Side-chain requirements of a minibinder for a Rickettsiaceae PIN domain-containing protein

The binding site on this PIN domain-containing protein from Rickettsiaceae mixes leucine, isoleucine and valine side chains with acidic and basic ones. A binder must therefore cover nonpolar surface without burying charges that have no partner. Here a helical minibinder of 65 residues is varied by side-chain swaps, and each mutant is compared with the parent, the best design up to that point. The structures, like every effect on binding, come from computation rather than measurement.

Target sequence: MQQKNKSLLKSEHILLDTSEVITLLKKETGYKLIEEIIANSSISSVNLSELVSVLVRTNIPMHEIDKIITDIVPTIIPFSKEIAIEAGKLTSFTKQYGLSLGDRACIATGMYHNMIIYTTDKIWAELKIKDANIKLIR

Starting binder: RPSRVERLDERLSGDGLTPEELRAAARRIARLRREKGPNLSPEQKAFLREHMIDSGQERRLPDLD

The predicted pose of the binder on its target:
Amino acid sequence: MQQKNKSLLKSEHILLDTSEVITLLKKETGYKLIEEIIANSSISSVNLSELVSVLVRTNIPMHEIDKIITDIVPTIIPFSKEIAIEAGKLTSFTKQYGLSLGDRACIATGMYHNMIIYTTDKIWAELKIKDANIKLIR
Amino acid sequence: RPSRVERLDERLSGDGLTPEELRAAARRIARLRREKGPNLSPEQKAFLREHMIDSGQERRLPDLD
């Protein structure tokens, strides 16, 4: 009997934070896990903006940045009205721990779409946010 | 305390990756993506299309050519 299983969809589709993309680029501790999952991963459009912001500060020409993004970023998930509201709802729970809009946008995206969220930020894993499936890479 | 972007910038800039190293890393990642997937079922692809909003990216899924 084939089991109808939303968790298979959730567990097979992974959300990365900007930090994990940098981990992969620089081969920092934990990068090999990211190599195994990158093809089945997504990033929030908010975190894409963060990545671009960091890249433009390295003085790399914009046409090269566009190519780098095409090469490394698999799927981009839009920051919709619904996800924005979820990110806003996280403010009171996460503010005291210093989580930014970029952090909340990533977490809210994963909650809304029932994705596995991979992070290097130990605080995210320790918060035990309801309905967020957060896994710490290192 | 530094902002999220400032923290990310510190990791990538300074004594981080040169432009040449960054381009090489990007090519390595593109190769990994091609070799490992995407291994998405038709249902997973449909799910992603349903939840993507009109942006430049959803005009096409990651390059399948």
């Amino acid at each position: 009997m084939q089991q109808k299983n939303k968790s298979l969809l959730k567990s097979e589709h992974i959300l990365l934070d900007t930090s994990e993309v940098i981990t992969l680029l620089k081969k920092e501790t934990g990068y090999k896990l990211i190599e195994e999952i990158i093809a089945n991963s997504s990033i929030s459009s908010v975190n894409l903006s963060e990545l671009v912001s960091v890249l433009v500060r390295t003085n790399i020409p914009m046409h090269e940045i566009d190519k780098i993004i095409t090469d490394i970023v698999p799927t981009i998930i839009p920051f919709s009205k619904e996800i924005a509201i979820e990110a806003g709802k996280l403010t009171s729970f996460t503010k005291q721990y210093g989580l930014s809009l970029g952090d909340r946008a990533c977490i809210a995206t994963g909650m809304y779409h029932n994705m596995i969220i991979y992070t290097t930020d130990k605080i995210w894993a320790e918060l035990k946010i309801k309905d967020a499936n957060i896994k710490l890479i290192r | 305390r530094p902002s999220r972007v400032e923290r990310l910038d510190e990791r990538l800039s300074g004594d981080g990756l040169t432009p040449e190293e960054l381009r090489a890393a990007a090519r390595r990642i593109a190769r990994l993506r091609r070799e490992k997937g995407p291994n998405l079922s038709p249902e997973q692809k449909a799910f992603l299309r349903e939840h993507m909003i009109d942006s430049g990216q959803e005009r096409r899924l990651p390059d399948l050519d």

In the starting model, binder helix 1 places Arg4 among the target's Asp17, Glu50 and Asp103. Helix 2 covers the target's Leu25, Ile68 and Ile72, and helix 3 reaches its Pro78 and His113. Below, residues belong to the binder unless assigned to the target.

The first mutant, Asp54→Ala in helix 3, ranks about level with the parent. Neither side chain holds a persistent contact with the target. Gln44 and Ile53 leave target Glu12 and Pro78, respectively, at no apparent cost.

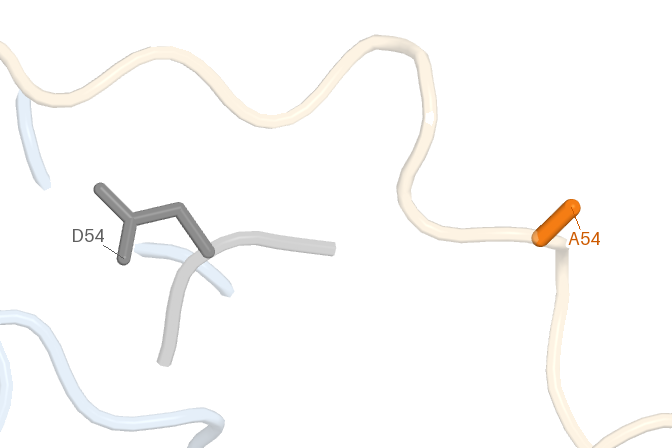
Asp54→Ala, with the old binder overlaid on the new pose, the old side chain gray and the new one orange; target residues, blue in other close-ups, are too distant to appear. These views use one predicted model apiece and draw its polar contacts as dashes; the text counts only contacts that most of the models share.

Ile53→Leu also leaves predicted binding essentially unchanged. Isoleucine rests against target Pro78, whereas its isomer finds no lasting partner, which suggests that this contact contributes little.

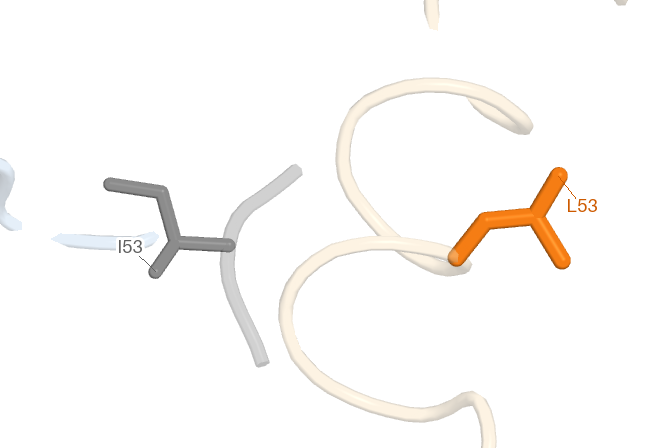
Ile53→Leu, with the old binder overlaid on the new pose and no target residue near enough to draw.

In helix 1, Val5→Ser is computed to be neutral. Valine only grazes target Glu50, Ser53 and Val54, and the smaller, polar serine loses that touch. Leu8 gives up some packing while Arg7 gains a salt bridge to target Asp121, so the changes may offset each other.

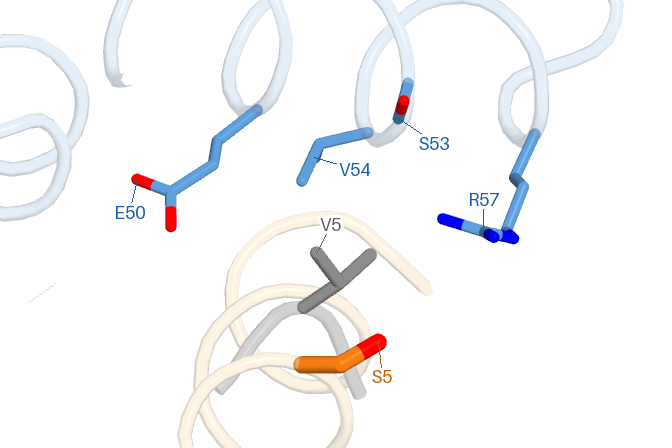
Val5→Ser beside target Glu50, Ser53, Val54 and Arg57.

The helix 2 mutant combining Ala25→Leu, Ala26→Gln and Arg33→Lys is predicted to bind worse. In the parent, the alanines lie against target Leu25 and Ile68, and Arg33 hydrogen-bonds to the backbone of target Thr70 and Asp71. The mutant cannot be placed reliably on the target. Crowding at the alanine sites or loss of arginine's branched hydrogen-bonding group could be responsible, but no swap is isolated.

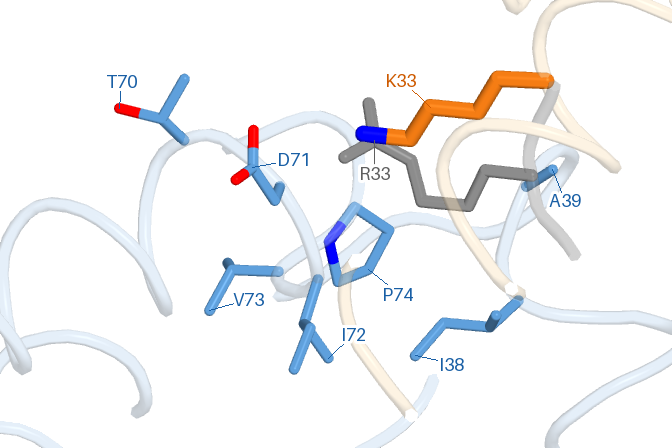
Arg33→Lys with target Ile38, Ala39 and the stretch from Thr70 to Pro74.

Arg7→Met makes no appreciable difference to the ranking. Neither residue engages the target steadily, so this helix 1 charge appears dispensable in the starting design.

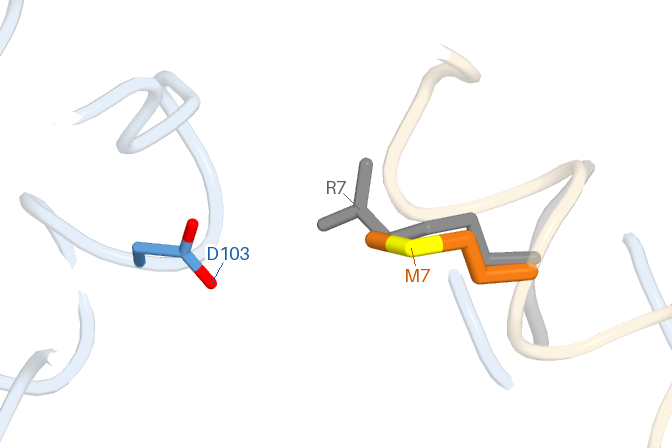
Arg7→Met near target Asp103.

Phe47→Val with Leu48→Gln, both in helix 3, roughly ties with the parent. Valine loses the ring's contact with target His113, and residue 48 merely brushes the target in either form. This region seems loosely engaged in the starting design.

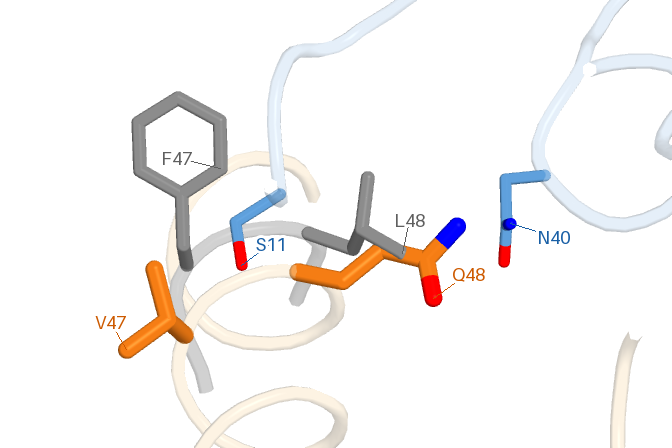
Leu48→Gln and Phe47→Val near target Ser11 and Asn40, with the old binder overlaid on the new pose.

Glu6→Gln with Arg11→Tyr is expected to leave affinity much as it is. Residue 6 has no regular partner before or after. Tyrosine forfeits arginine's salt bridge to target Glu28 and hydrogen bonds to target Ser19, but covers similar surface and hydrogen-bonds to target Thr23 and Arg138, which may compensate.

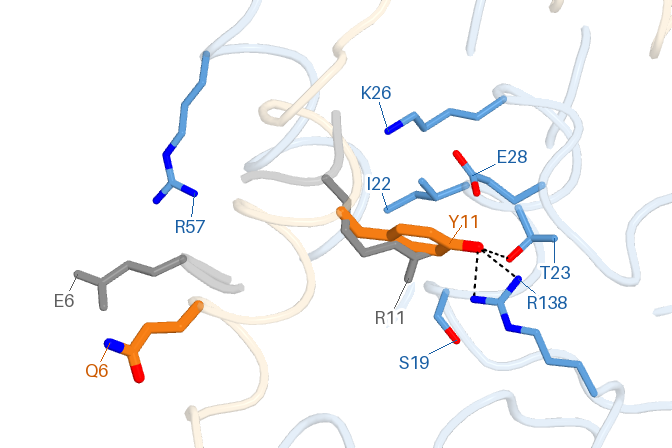
Arg11→Tyr and Glu6→Gln with target Ser19, Thr23, Glu28, Arg57 and Arg138.

Ala26→Tyr with Gln57→Lys comes out behind in the prediction. Gln57, in helix 4, has no stable partner in the parent, while Ala26 faces target Ile68. The mutant's modelled position is too uncertain to interpret. Both mutants that enlarge residue 26 rank lower, hinting at limited room there, although each carries other swaps.

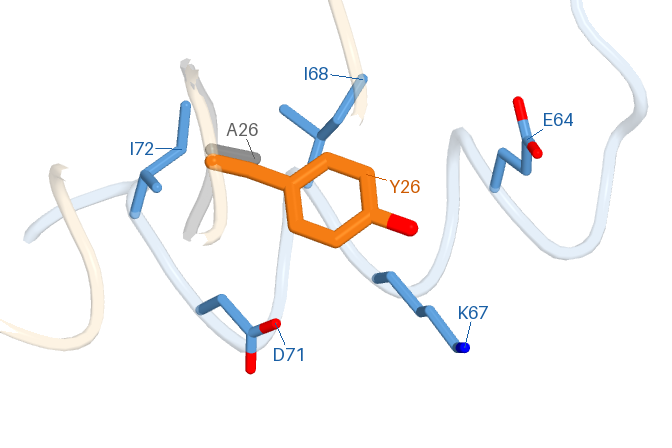
Ala26→Tyr beside target Glu64, Lys67, Ile68, Asp71 and Ile72.

Asp9→Ala with Pro19→Phe ranks higher and becomes the parent. Alanine keeps the contact with target Arg57 and adds target Val54, a nonpolar neighbor better suited to a methyl group than to a carboxylate. Val5 and Leu8 also settle against that valine. In helix 2, phenylalanine retains proline's contact with target Ile60 and extends to target Glu64. Either swap could account for the gain.

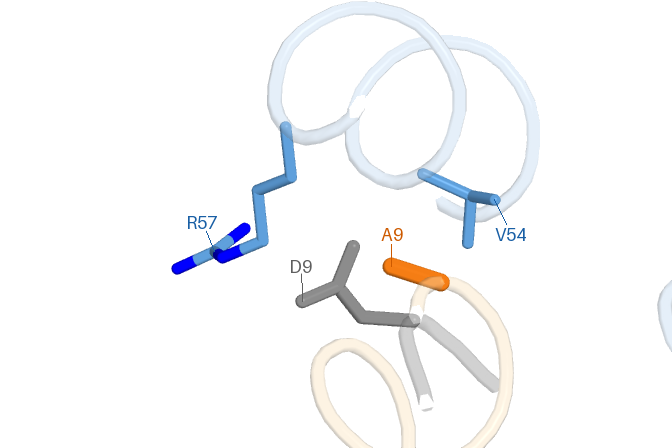
Asp9→Ala beside target Val54 and Arg57.

Leu17→Met with Gly37→Ala is predicted to bind better, and both swaps are carried forward. In the loop after helix 1, the flexible methionine lies against target Lys26, which leucine only skims in the parent. Ala37 hardly meets the target, but alanine generally stabilizes a helix more than glycine does. It may help position Leu40 and Gln44, which now rest on target Asn40, although the two swaps' contributions cannot be separated.

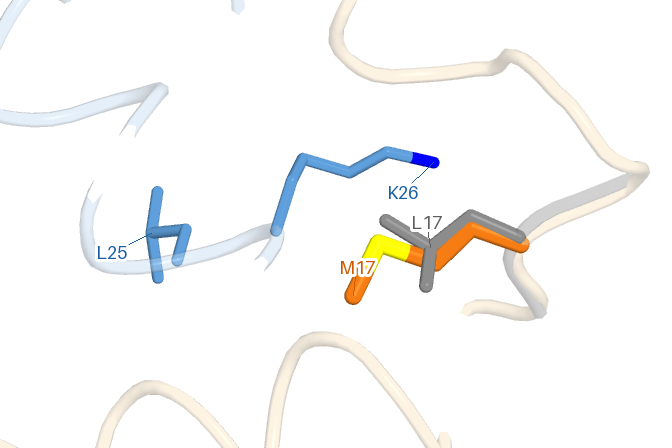
Leu17→Met beside target Leu25 and Lys26.

Lys36→His, late in helix 2, ranks alongside the parent and is not retained. A salt bridge to target Glu36 gives way to a hydrogen bond with the backbone of target Glu35, apparently an even exchange.

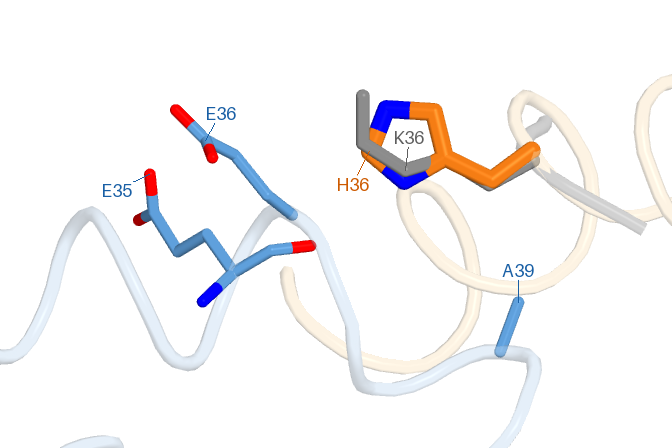
Lys36→His with target Glu35, Glu36 and Ala39.

Arg28→Lys, in the same helix, is computed to be unfavorable. Lysine preserves the salt bridge to target Glu35 and remains near the like charge of target Lys27. It loses arginine's packing against that residue and its hydrogen bond to the backbone of target Leu24. Positive charge alone thus seems insufficient here, and hydrogen-bond geometry may matter more.

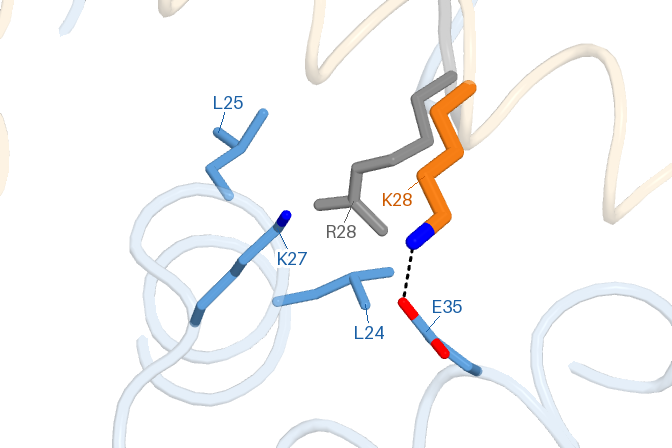
Arg28→Lys among target Leu24, Leu25, Lys27 and Glu35.

Arg11→His with Arg23→Leu ranks far lower. The shorter histidine hydrogen-bonds to target Glu28 but loses the salt bridge and the bonds to target Ser19 and Thr23. Leu23 touches target Ile68 in place of an ion pair with target Glu64. Two polar anchors are disrupted together, and either could explain the drop.

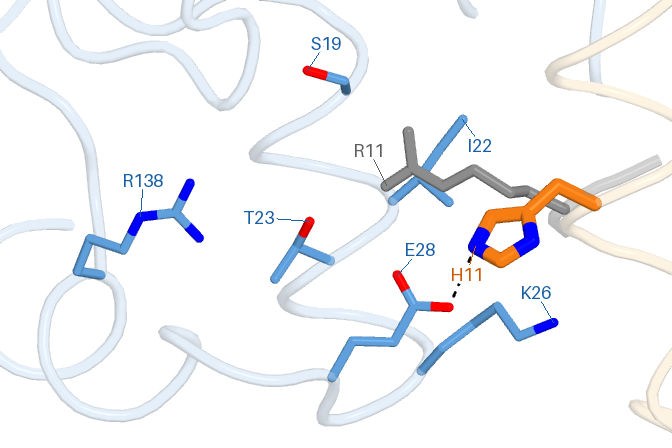
Arg11→His with target Ser19, Ile22, Thr23, Lys26 and Glu28.

Combining Arg11→Met with Arg28→Glu is expected to reduce affinity sharply. Methionine covers target Ser19, Ile22 and Thr23 but cannot donate arginine's side-chain hydrogen bonds. Glu28 pairs with target Lys27, yet brings a negative charge close to target Glu35. Lost hydrogen bonds and new repulsion may both contribute.

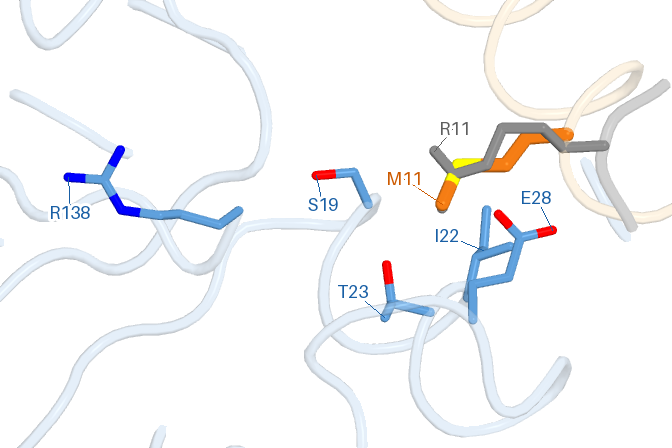
Arg11→Met with target Ser19, Ile22, Thr23, Glu28 and Arg138.

Leu12→Met with Phe47→Leu is predicted to bind worse. Methionine keeps leucine's contacts and adds target Ile22, though Val5 and Leu8 lift off target Val54. In this parent, Phe47 nests among target His13, Ile77, His113 and Met115, and leucine abandons them for the target's Leu8. That loss may matter, but valine at 47 is tolerated in the starting design, so any need for the ring would depend on context.

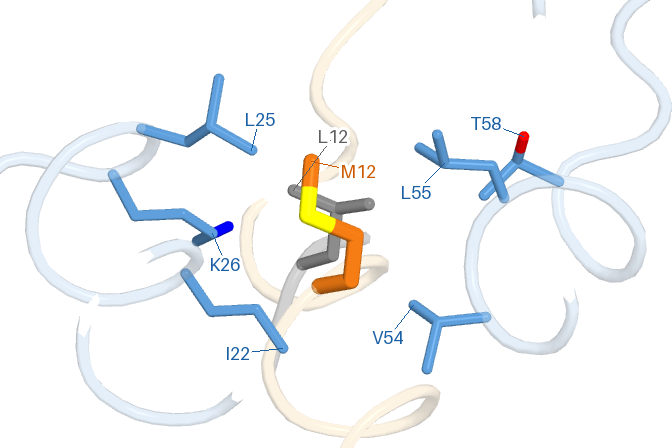
Leu12→Met among target Ile22, Leu25, Lys26 and Val54.

The mutant carrying Glu6→Asp and Arg60→Ile ranks lower. Aspartate maintains the salt bridge that Glu6 now makes with target Arg57. In helix 4, isoleucine cannot replace arginine's hydrogen bonds to the backbone of target Ile69 and Thr70. This loss is a plausible cause, though neither swap is tested alone.

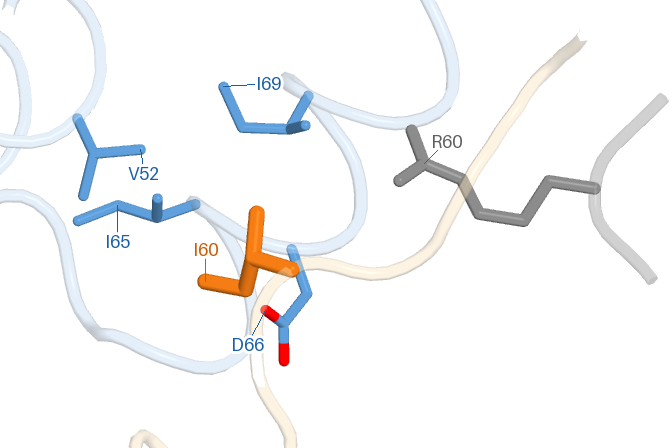
Arg60→Ile near target Val52, Ile65, Asp66 and Ile69, with the old binder overlaid on the new pose.

Glu50→Arg, in helix 3, comes out ahead in the prediction and joins the parent. Neither side chain contacts the target consistently, so direct contacts do not explain the result. The charge reversal may act indirectly, since Ser55 and Arg60 gain hydrogen bonds to the backbone of target Ile76 and Pro74, respectively.

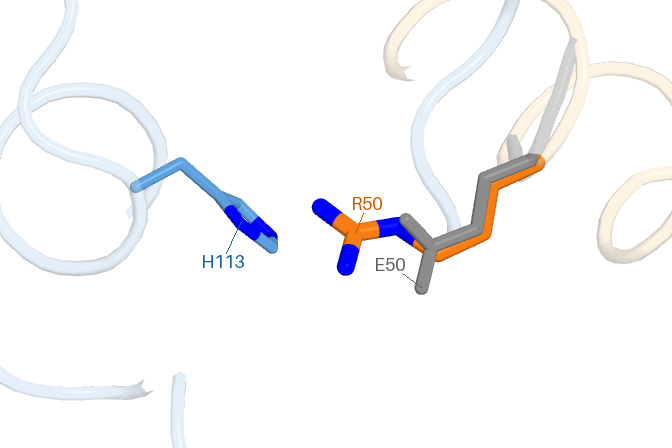
Glu50→Arg near target His113.

Arg23→Asn with Ala37→Lys is computed to be strongly unfavorable. Arg23 forms a salt bridge with target Asp71 in this parent, whereas the short, neutral asparagine only grazes target Ile68. Lys37 finds no partner, and nearby Leu40 and Gln44 lose packing on target Ala39 and Asn40. Both mutants lacking Arg23 fall far behind, suggesting a role for its charge and reach, but each includes a second swap.

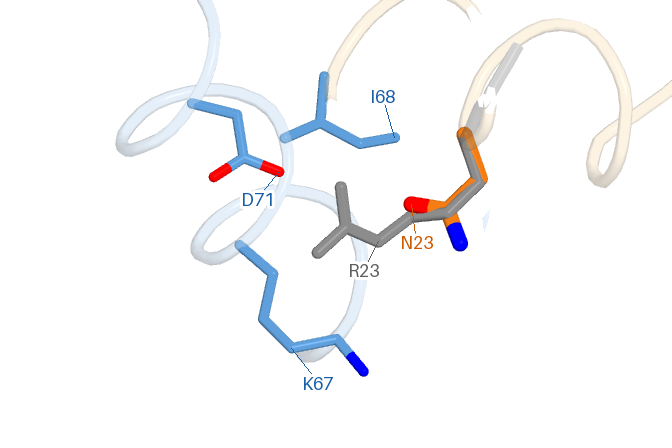
Arg23→Asn beside target Lys67, Ile68 and Asp71.

Together, Phe19→Leu, Arg28→His and Asp54→Ala are expected to enhance affinity, and all are kept. Leu19 stays against target Glu64 but leaves target Ile60. His28 gives up arginine's salt bridge and backbone bond, hydrogen-bonding instead to target Glu35. Unlike lysine or glutamate there, it avoids a close like charge, which may be an advantage. Ala54 now sits on target Pro78, although that swap alone is neutral in the starting design. No single swap can take the credit.

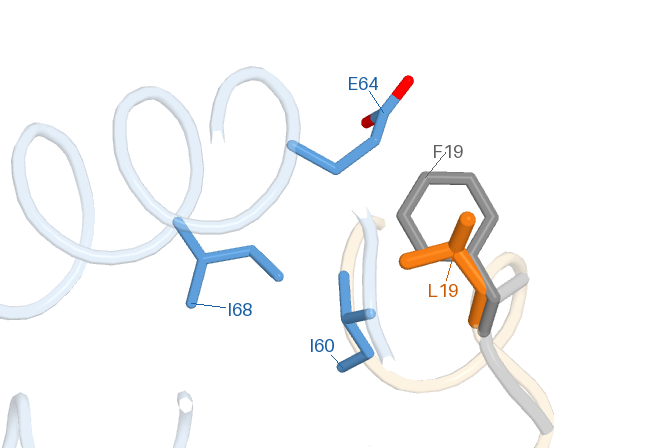
Phe19→Leu beside target Ile60, Glu64 and Ile68.

This mutant is the best design overall and is predicted to bind far better than the start. It carries Asp9→Ala, Leu17→Met, Pro19→Leu, Arg28→His, Gly37→Ala, Glu50→Arg and Asp54→Ala.

Final binder: RPSRVERLAERLSGDGMTLEELRAAARHIARLRREKAPNLSPEQKAFLRRHMIASGQERRLPDLD

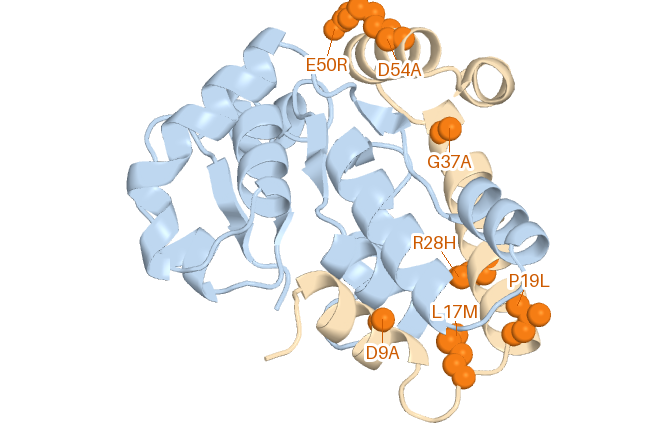
The final complex, with the target pale blue, the binder pale orange and side chains that differ from the start as orange spheres.

The predictions favor a nonpolar face bordered by long polar side chains. In the confidently modelled final interface, Val5, Leu8, Ala9 and Leu12 surround target Val54, while Leu22, Ala26 and Ile29 cover target Leu25, Ile68 and Ile72. Met17 lies against target Lys26, and Phe47 occupies the patch around target His113. Arginines supply the anchors: Arg4 at the acidic cluster, Arg11 at target Ser19, Thr23 and Glu28, Arg23 at target Glu64, and Arg33 and Arg60 along the target backbone from Thr70 to Val73.

The predictions also prefer arginine to glutamate at 50 and, less certainly, a hydrogen-bonding residue free of charge repulsion at 28. They disfavor lysine at 28 and, on the evidence of combined swaps, glutamate there, bulk at 26, a short or nonpolar residue at 11, and removal of arginine from 23, 33 or 60.